The target was the C-terminal domain of the RNA polymerase alpha chain from bacterium A37T11.

Target sequence: MEYTEDFLHQPFKELGFSKEFCAVTEHLGYFTLADLLKQTPEYLSTLPGFDRRLKLEYISYLQQKGVSHYLD

Starting nanobody (VHH) binder, numbered sequentially along the chain: QVQLQESGGGLVQAGGSLRLSCAASGNSVEDYAVGWYRQAPGKERELVASIDILGNTNYADSVKGRFTISRDNAKNTVYLQMNSLKPEDTAVYYCAAANGLYTGRRLRRPENYDYWGQGTQVTVSS

Predicted starting complex, target first:
């Protein structure tokens, strides 16, 4: 699925994600929201370090931007 | 790995109220999306209410305005407040927990919930 919203392709740091979020996701090879959205929620839940705080940050941001339906 | 135990069911007159509790153990309930389902004899389980990890709630049309789902993370418990009960609300009520990244339409599908309570009977007499 190709996502058309420009912000989905920007680095997490430029979007204002926490340092921990950036460190964990980028260590695993994910640099943008589009990178994470390409993964299933089931797979993302297996990622080391991707705990409740980071999950909340992730889905809260998507909800704030009106694109949380991409998680369906 | 979370274990769920429902309580608060029973017999109530039409127009009455009950509060169901879903006590979690093993893991924090705040890490999960939680749904209340109900099943009447001969019918499929149906979603009654859901709450995701952000606290967004959804309700079946048949219970909107009468039922309220809530979560108390300090007590590791999810509640279903049921007001203005009707005989058609008679069912076994189940709480269930799903992946914390699930939201929206995924929470309407019972196969997306990995952990289920044993159920509590609610019977509403006319």
């Amino acid at each position: 699925m190709e996502y058309t919203e420009d912000f989905l392709h920007q680095p997490f740091k430029e979007l204002g994600f926490s340092k921990e979020f950036c460190a964990v996701t980028e260590h695993l090879g994910y640099f943008t929201l589009a990178d994470l959205l390409k993964q299933t929620p089931e797979y993302l839940s297996t990622l080391p370090g991707f705990d409740r705080r980071l999950k909340l940050e992730y889905i809260s941001y998507l909800q704030q931007k009106g694109v949380s339906h991409y998680l369906d | 790995q979370v274990q769920l135990q429902e309580s608060g069911g029973g017999l109530v007159q039409a127009g009455g109220s009950l509060r169901l509790s879903c006590a979690a153990s093993g893991n924090s309930v705040e890490d999960y999306a939680v749904g209340w389902y109900r099943q009447a004899p001969g019918k499929e389980r149906e979603l009654v209410a859901s709450i995701d990890i952000l606290g967004n709630t959804n309700y079946a049309d048949s219970v909107k305005g009468r039922f309220t789902i809530s979560r108390d993370n300090a007590k590791n418990t999810v509640y279903l407040q049921m007001n203005s009960l009707k005989p058609e609300d008679t069912a076994v009520y189940y709480c269930a927990a799903a992946n914390g990244l699930y939201t929206g339409r995924r929470l309407r599908r019972p196969e997306n919930y990995d952990y289920w309570g044993q159920g509590t009977q609610v019977t509403v007499s006319s």

All structures and binding effects described here were computed, and none represents an experimental measurement.

Following L101I and Y102N in the binder's CDR3, the complex showed impaired predicted binding. L101 had packed against target P41, L44, K55, Y58 and I59; the β-branched isoleucine reached target F50 but lost Y58 and I59. Y102 had packed against target P41 and E42 and hydrogen-bonded to E42, whereas the shorter asparagine made no persistent contact. Either loss could have contributed, and the starting design remained the parent sequence.

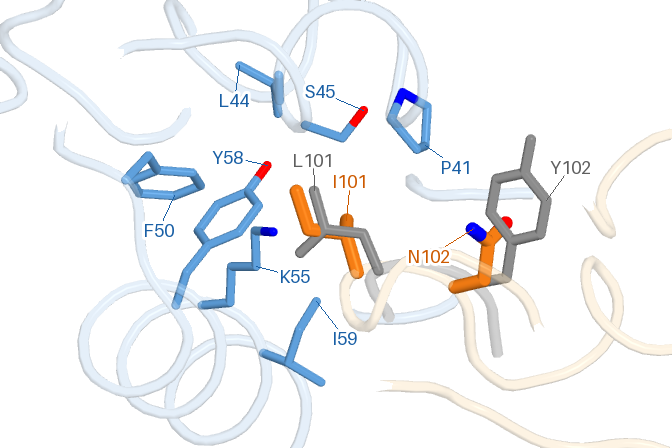
L101I and Y102N near target P41, L44, F50, K55, Y58 and I59, with old side chains in gray, new ones in orange and target residues in blue. The close-ups each come from a single predicted structure, whose polar contacts are dashed; the text goes by what most predictions agree on, which may be fewer bonds.

The combination of L54I in CDR2 and G104F in CDR3 was predicted to be favorable for binding. I54 stayed on target L56 and I59 and exchanged S60 for Q63. G104 had only grazed target D72, and F104 found no steady partner. Binder T103 and R105 newly engaged D72, while binder R106 lost its salt bridge to target E42. The gain may have reflected a repositioned loop, although neither substitution was isolated. This variant became the parent sequence.

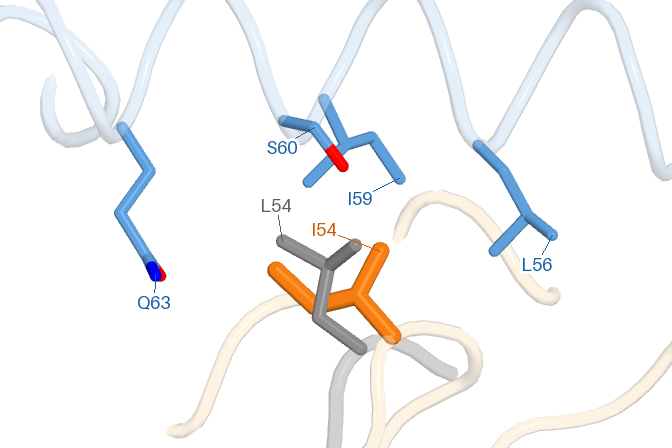
L54I beside target L56, I59, S60 and Q63.

The variant carrying I54V and N99D was flagged for lower predicted affinity. V54 held target L56 and I59 but no longer reached Q63. In CDR3, D99 preserved the asparagine's hydrogen bond to target S45, and binder T103 lost its packing on target L71. A negative charge at the interface may have been costly to desolvate, but its effect could not be separated from that of the valine. Neither substitution was kept.

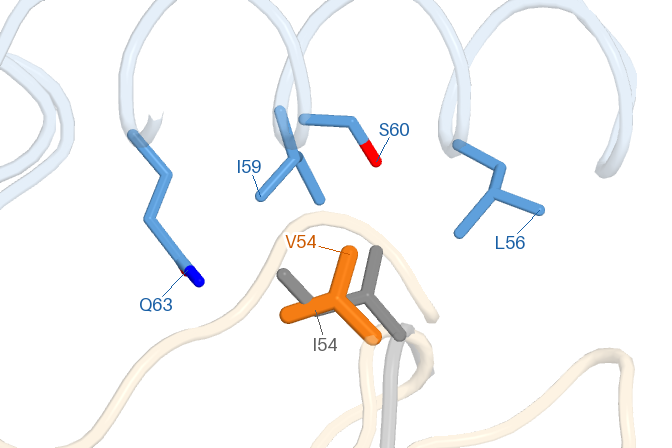
I54V with target L56, I59, S60 and Q63.

T103S was read as a probable gain in predicted affinity. Serine retained the threonine's packing on target L71 and hydrogen bond to D72, and added packing on D72. Binder R106 recovered its salt bridge to target E42 while giving up a hydrogen bond to the L71 backbone. Removing the β-branch may have let CDR3 settle more comfortably against the end of the target chain. The substitution was carried forward.

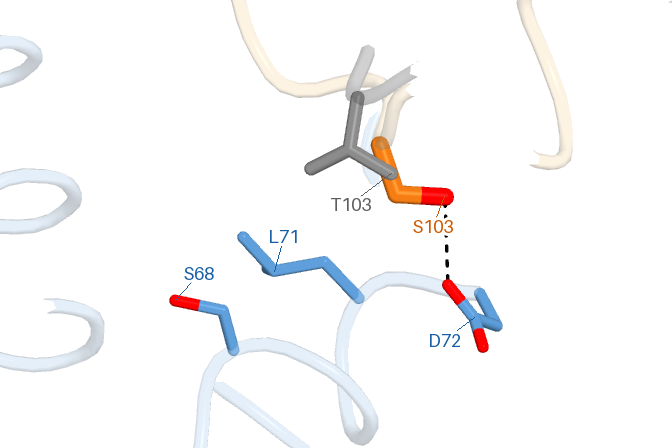
T103S near target S68, L71 and D72.

With E30K, N56T and Y102N, predicted binding was greatly weakened relative to the parent sequence. Binder E30 in CDR1 had formed a salt bridge with target R52, binder N56 in CDR2 had hydrogen-bonded to target Q63, and Y102 had engaged target P41 and E42. None of the replacements maintained a contact, and the binder shifted on the target. Repulsion between the new lysine and R52 was plausible, but three anchors had been removed at once. The variant was discarded.

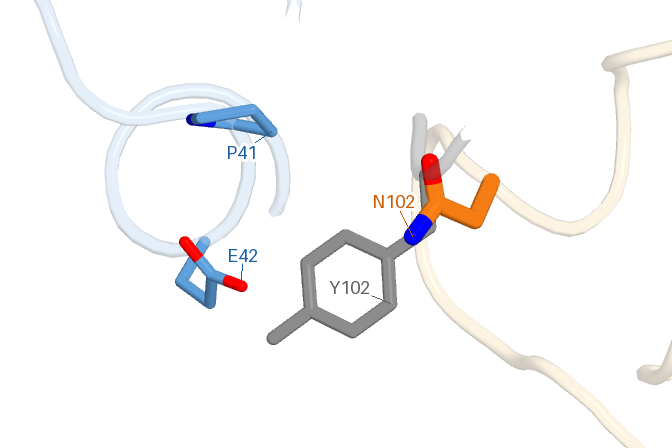
Y102N next to target P41 and E42.

Following L101V alone, the complex showed severely impaired predicted binding, and no reliable binding mode emerged. The leucine had sat among target P41, L44, K55 and I59. Valine is also hydrophobic but is shorter and branches closer to the backbone, suggesting that this site required the reach and shape of leucine. L101 was retained.

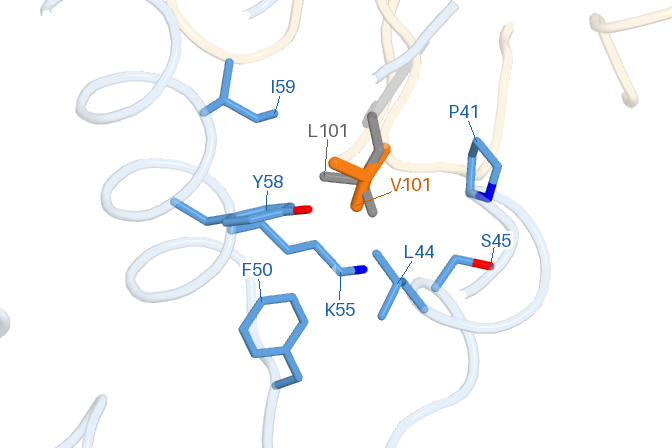
L101V among target P41, L44, F50, K55, Y58 and I59.

Together, I53G, L101D and S103P were predicted to be highly unfavorable for binding, and the binder could not be placed with confidence. Glycine removed the CDR2 side chain that had packed on target K55 and L56. Aspartate introduced a charge into the largely nonpolar site of binder L101, and proline removed the hydroxyl near target D72 while constraining the loop. Any of these could have been disruptive, and none was adopted.

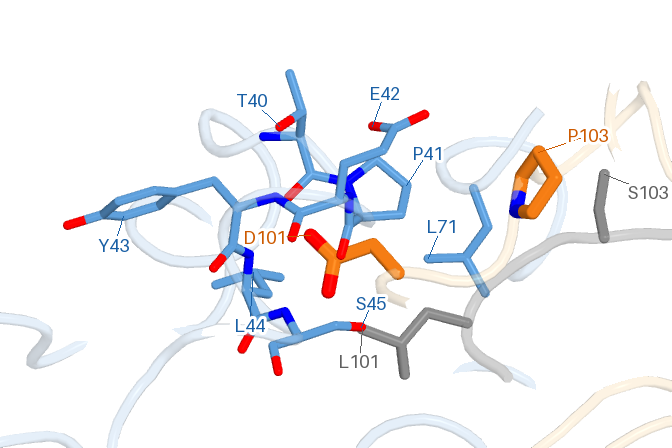
L101D and S103P, overlaid on the parent pose, with target P41, E42, L44, S45 and L71.

Y102E with R105P was flagged for a steep drop in predicted affinity, with no dependable pose. Glutamate replaced the ring that had lain on target P41 and E42, probably bringing like charges together. Proline eliminated the salt bridge from binder R105 to target D72 and may have distorted CDR3. The parent sequence was unchanged.

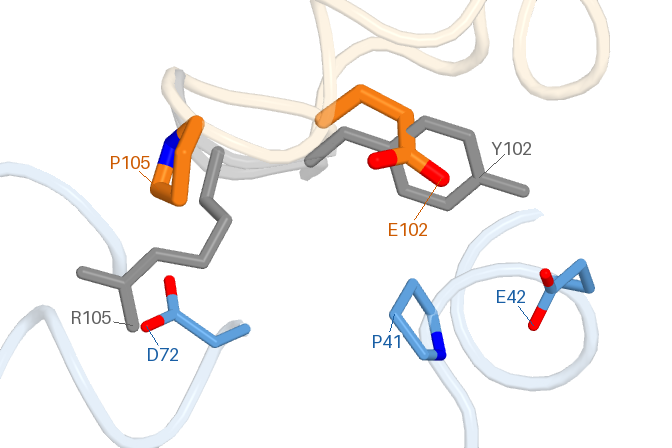
Y102E and R105P, superimposed on the parent pose, near target P41, E42 and D72.

N99I with S103F was read as a probable large loss in predicted affinity, and the model did not settle on a complex. Binder N99 had hydrogen-bonded to target S45 and the P41 backbone, and binder S103 to target D72. Neither nonpolar replacement could form those side-chain bonds, although their separate costs were unresolved. Both were rejected.

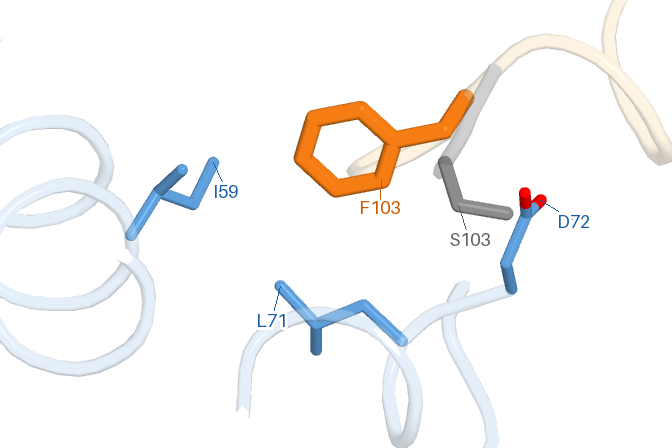
S103F beside target I59, L71 and D72.

For R106I in CDR3, predicted binding was much weaker than in the parent sequence. Isoleucine still packed on target D72 but could not form the arginine's salt bridge to target E42. An earlier variant had improved while losing that bridge, so the broader value of a long, positively charged hydrogen-bond donor between two acidic residues was a likelier explanation. R106 was kept.

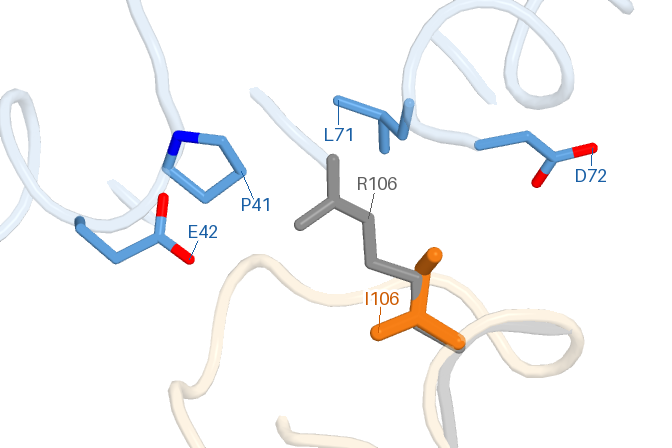
R106I with target P41, E42, L71 and D72.

Following I54V and Y102K, the complex showed markedly impaired predicted binding. V54 packed on target L56 and I59 in place of I59 and Q63. K102 touched target P41 but, despite its complementary charge, did not engage E42 as the tyrosine had. Binder R106 also lost its bridge to E42. This pattern suggested that a flexible cation was a poor stand-in for the ring, though the substitution was not isolated. The parent sequence stood.

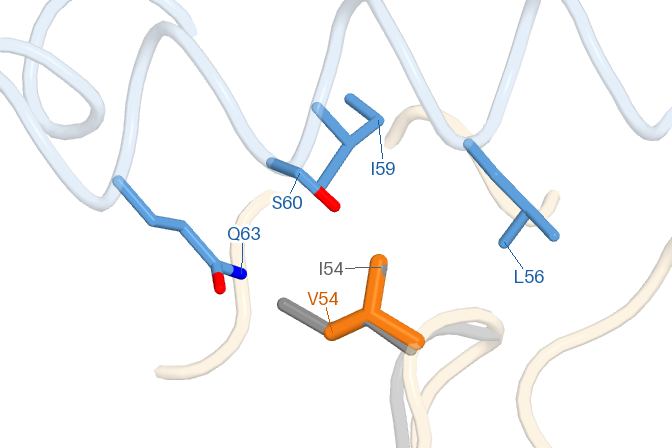
I54V against target L56, I59, S60 and Q63.

The set E30Q, I53W and N99L was predicted to be strongly unfavorable for binding and yielded no credible pose. Glutamine removed the charge that had paired with target R52, tryptophan may have been too bulky where isoleucine had rested on target K55 and L56, and leucine could not hydrogen-bond to target S45. No single cause could be assigned, and the set was dropped.

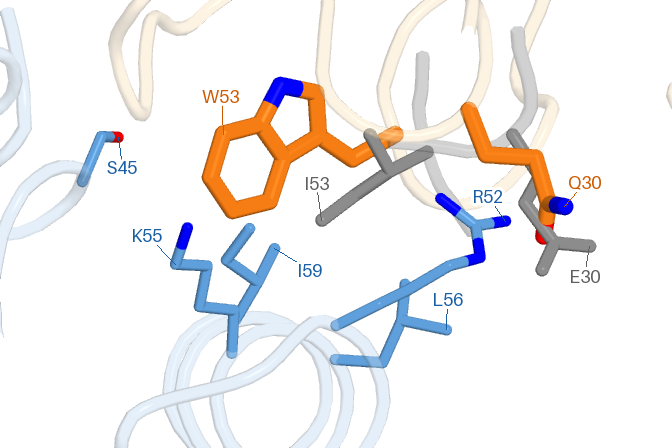
I53W and E30Q near target R52, K55, L56 and I59.

D31P with S103L was flagged as essentially level in predicted affinity. In CDR1, P31 kept the aspartate's packing on target R52 and added K55, while binder E30 moved its salt bridge from R52 to K55. L103 gave up the serine's hydrogen bond to target D72 but packed on S68, L71 and D72. Gains and losses may have offset each other, and the parent sequence was retained.

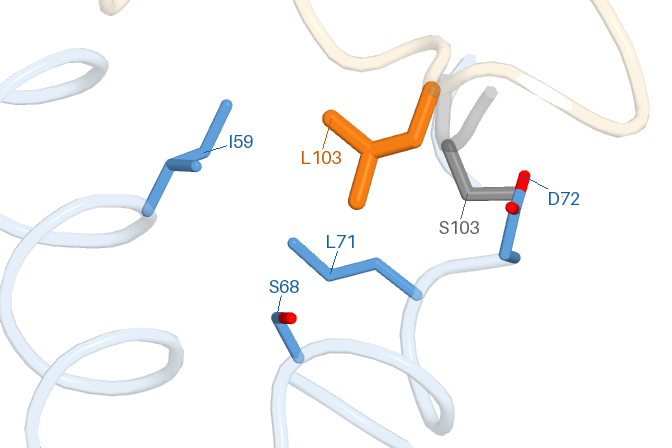
S103L with target I59, S68, L71 and D72.

The combination of I54V, S103L and R105N was read as a probable gain in predicted affinity. V54 packed on target L56 and I59, and neighboring binder I53 regained I59. L103 lay against target L71 and D72 without the serine's hydrogen bond. N105 replaced the arginine's salt bridge to D72 with a backbone hydrogen bond, and binder R106 exchanged its bridge to target E42 for a hydrogen bond to the L71 backbone. Nonpolar packing and backbone bonding apparently outweighed the lost ion pairs, but no one substitution could be credited. All three entered the parent sequence.

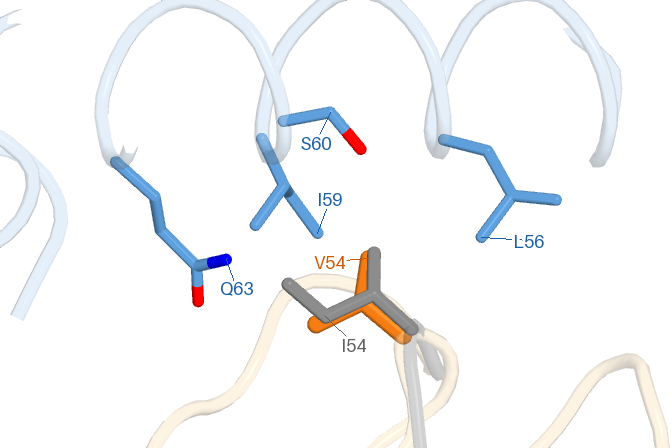
I54V alongside target L56, I59, S60 and Q63.

With D31G, Y102G and R106H, predicted binding fell far below that of the parent sequence, and no confident complex was obtained. Binder D31 had only brushed target R52, so the CDR3 changes were the likelier causes. Glycine removed the ring on target P41 and E42, and the shorter, mostly neutral histidine was unlikely to span P41 and the L71 backbone as arginine had. The variant was set aside.

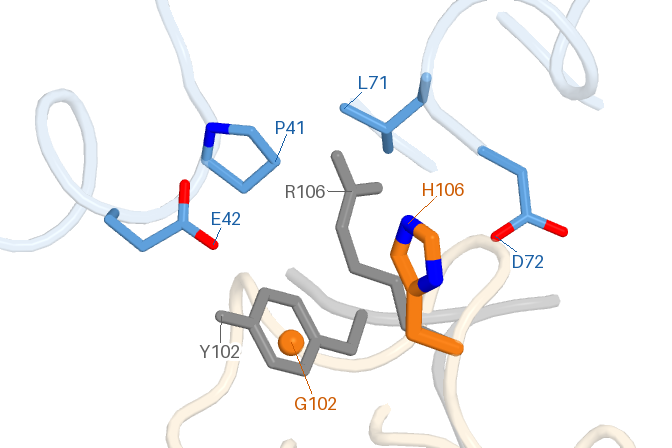
R106H and Y102G, placed on the parent pose, with target P41, E42, L71 and D72.

Following L101V and Y102F, the complex showed greatly impaired predicted binding. V101 kept target L44, K55 and I59 and gained a backbone hydrogen bond to S45, but lost P41; binder N99 lost its own bond to S45. F102 preserved packing on target P41 and E42 but lacked the hydroxyl to bond with E42. Because L101V alone had been highly damaging in the model, the hydroxyl's contribution remained uncertain. Neither change was kept.

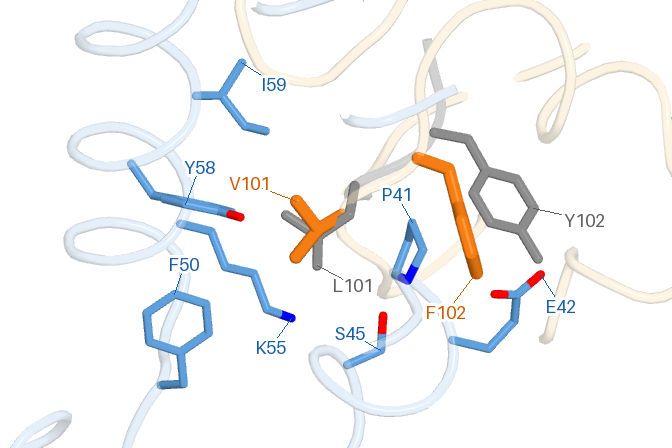
L101V and Y102F among target P41, E42, S45, K55 and I59.

N99F, Y102L and L103I were jointly predicted to be very unfavorable for binding, leaving the pose undetermined. The first two removed the groups that had hydrogen-bonded to target S45 and E42, and the third restored a β-branch beside target L71 and D72. Hydrophobic bulk apparently did not compensate for the lost polar anchors, and the parent sequence was maintained.

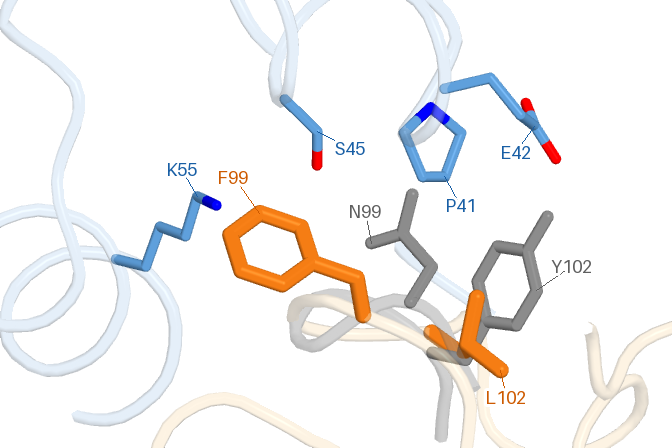
N99F and Y102L, mapped onto the parent pose, near target P41, E42, S45 and K55.

The variant with V54L, L103Y and F104R was flagged for reduced predicted affinity. L54 added target S60 to L56 and I59. Y103 left target D72, packed on I59, S68 and L71, and hydrogen-bonded to Q63 and S68. R104 formed a salt bridge with D72, which phenylalanine had scarcely touched. Binder R106 switched from the target L71 backbone to E42. These richer contacts did not explain the decline, and the variant was not adopted.

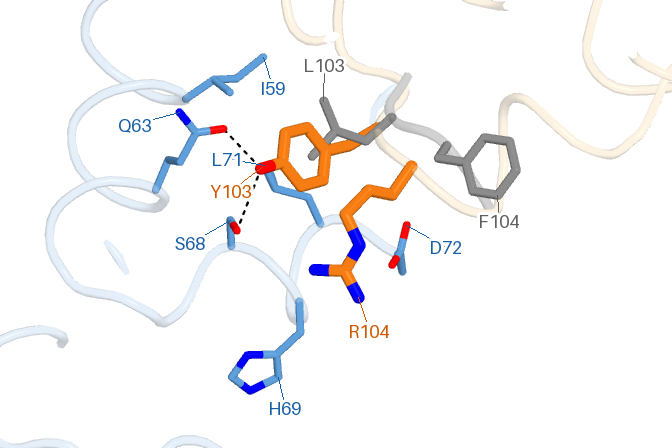
L103Y and F104R with target I59, Q63, S68, L71 and D72.

The best design overall carried L54V, T103L, G104F and R105N. It had a confidently modelled interface and was predicted to bind far better than the starting nanobody.

Final sequence: QVQLQESGGGLVQAGGSLRLSCAASGNSVEDYAVGWYRQAPGKERELVASIDIVGNTNYADSVKGRFTISRDNAKNTVYLQMNSLKPEDTAVYYCAAANGLYLFNRLRRPENYDYWGQGTQVTVSS

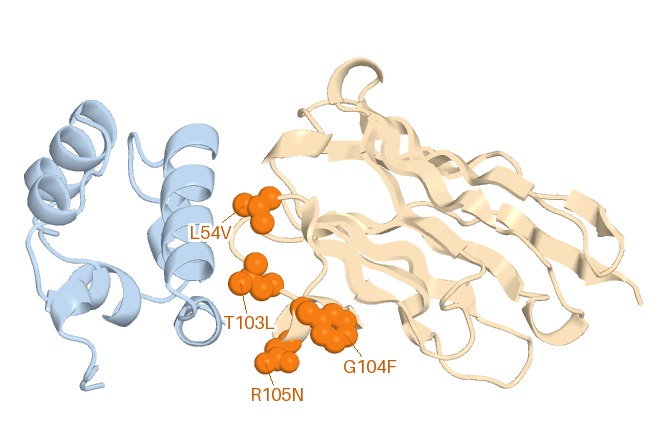
The whole final complex, with the target in pale blue, the binder in pale orange and side chains differing from the start as orange spheres.

The predictions favored an interface centered on CDR3, with leucine at binder position 101 among target P41, L44, K55 and I59, and arginine at 106 within reach of target P41, E42 and the L71 backbone. Single substitutions supported both preferences. Tyrosine at 102, bonded to target E42, and a neutral amide at 99, bonded to target S45, were also favored: every variant replacing either fared worse, although always alongside other changes.

Around this core, the models favored aliphatic side chains at binder positions 53 and 54 against target K55, L56 and I59, with binder E30 near target R52 and binder N56 bonded to target Q63. Binder positions 103 to 105 were more adaptable, accepting serine or leucine at 103 against target L71 and arginine or asparagine at 105 beside target D72. The predictions argued against β-branched or charged residues at 101, loss of the tyrosine or arginine anchors, and nonpolar replacements at 99. Additional salt bridges or contacts did not by themselves signal stronger predicted binding.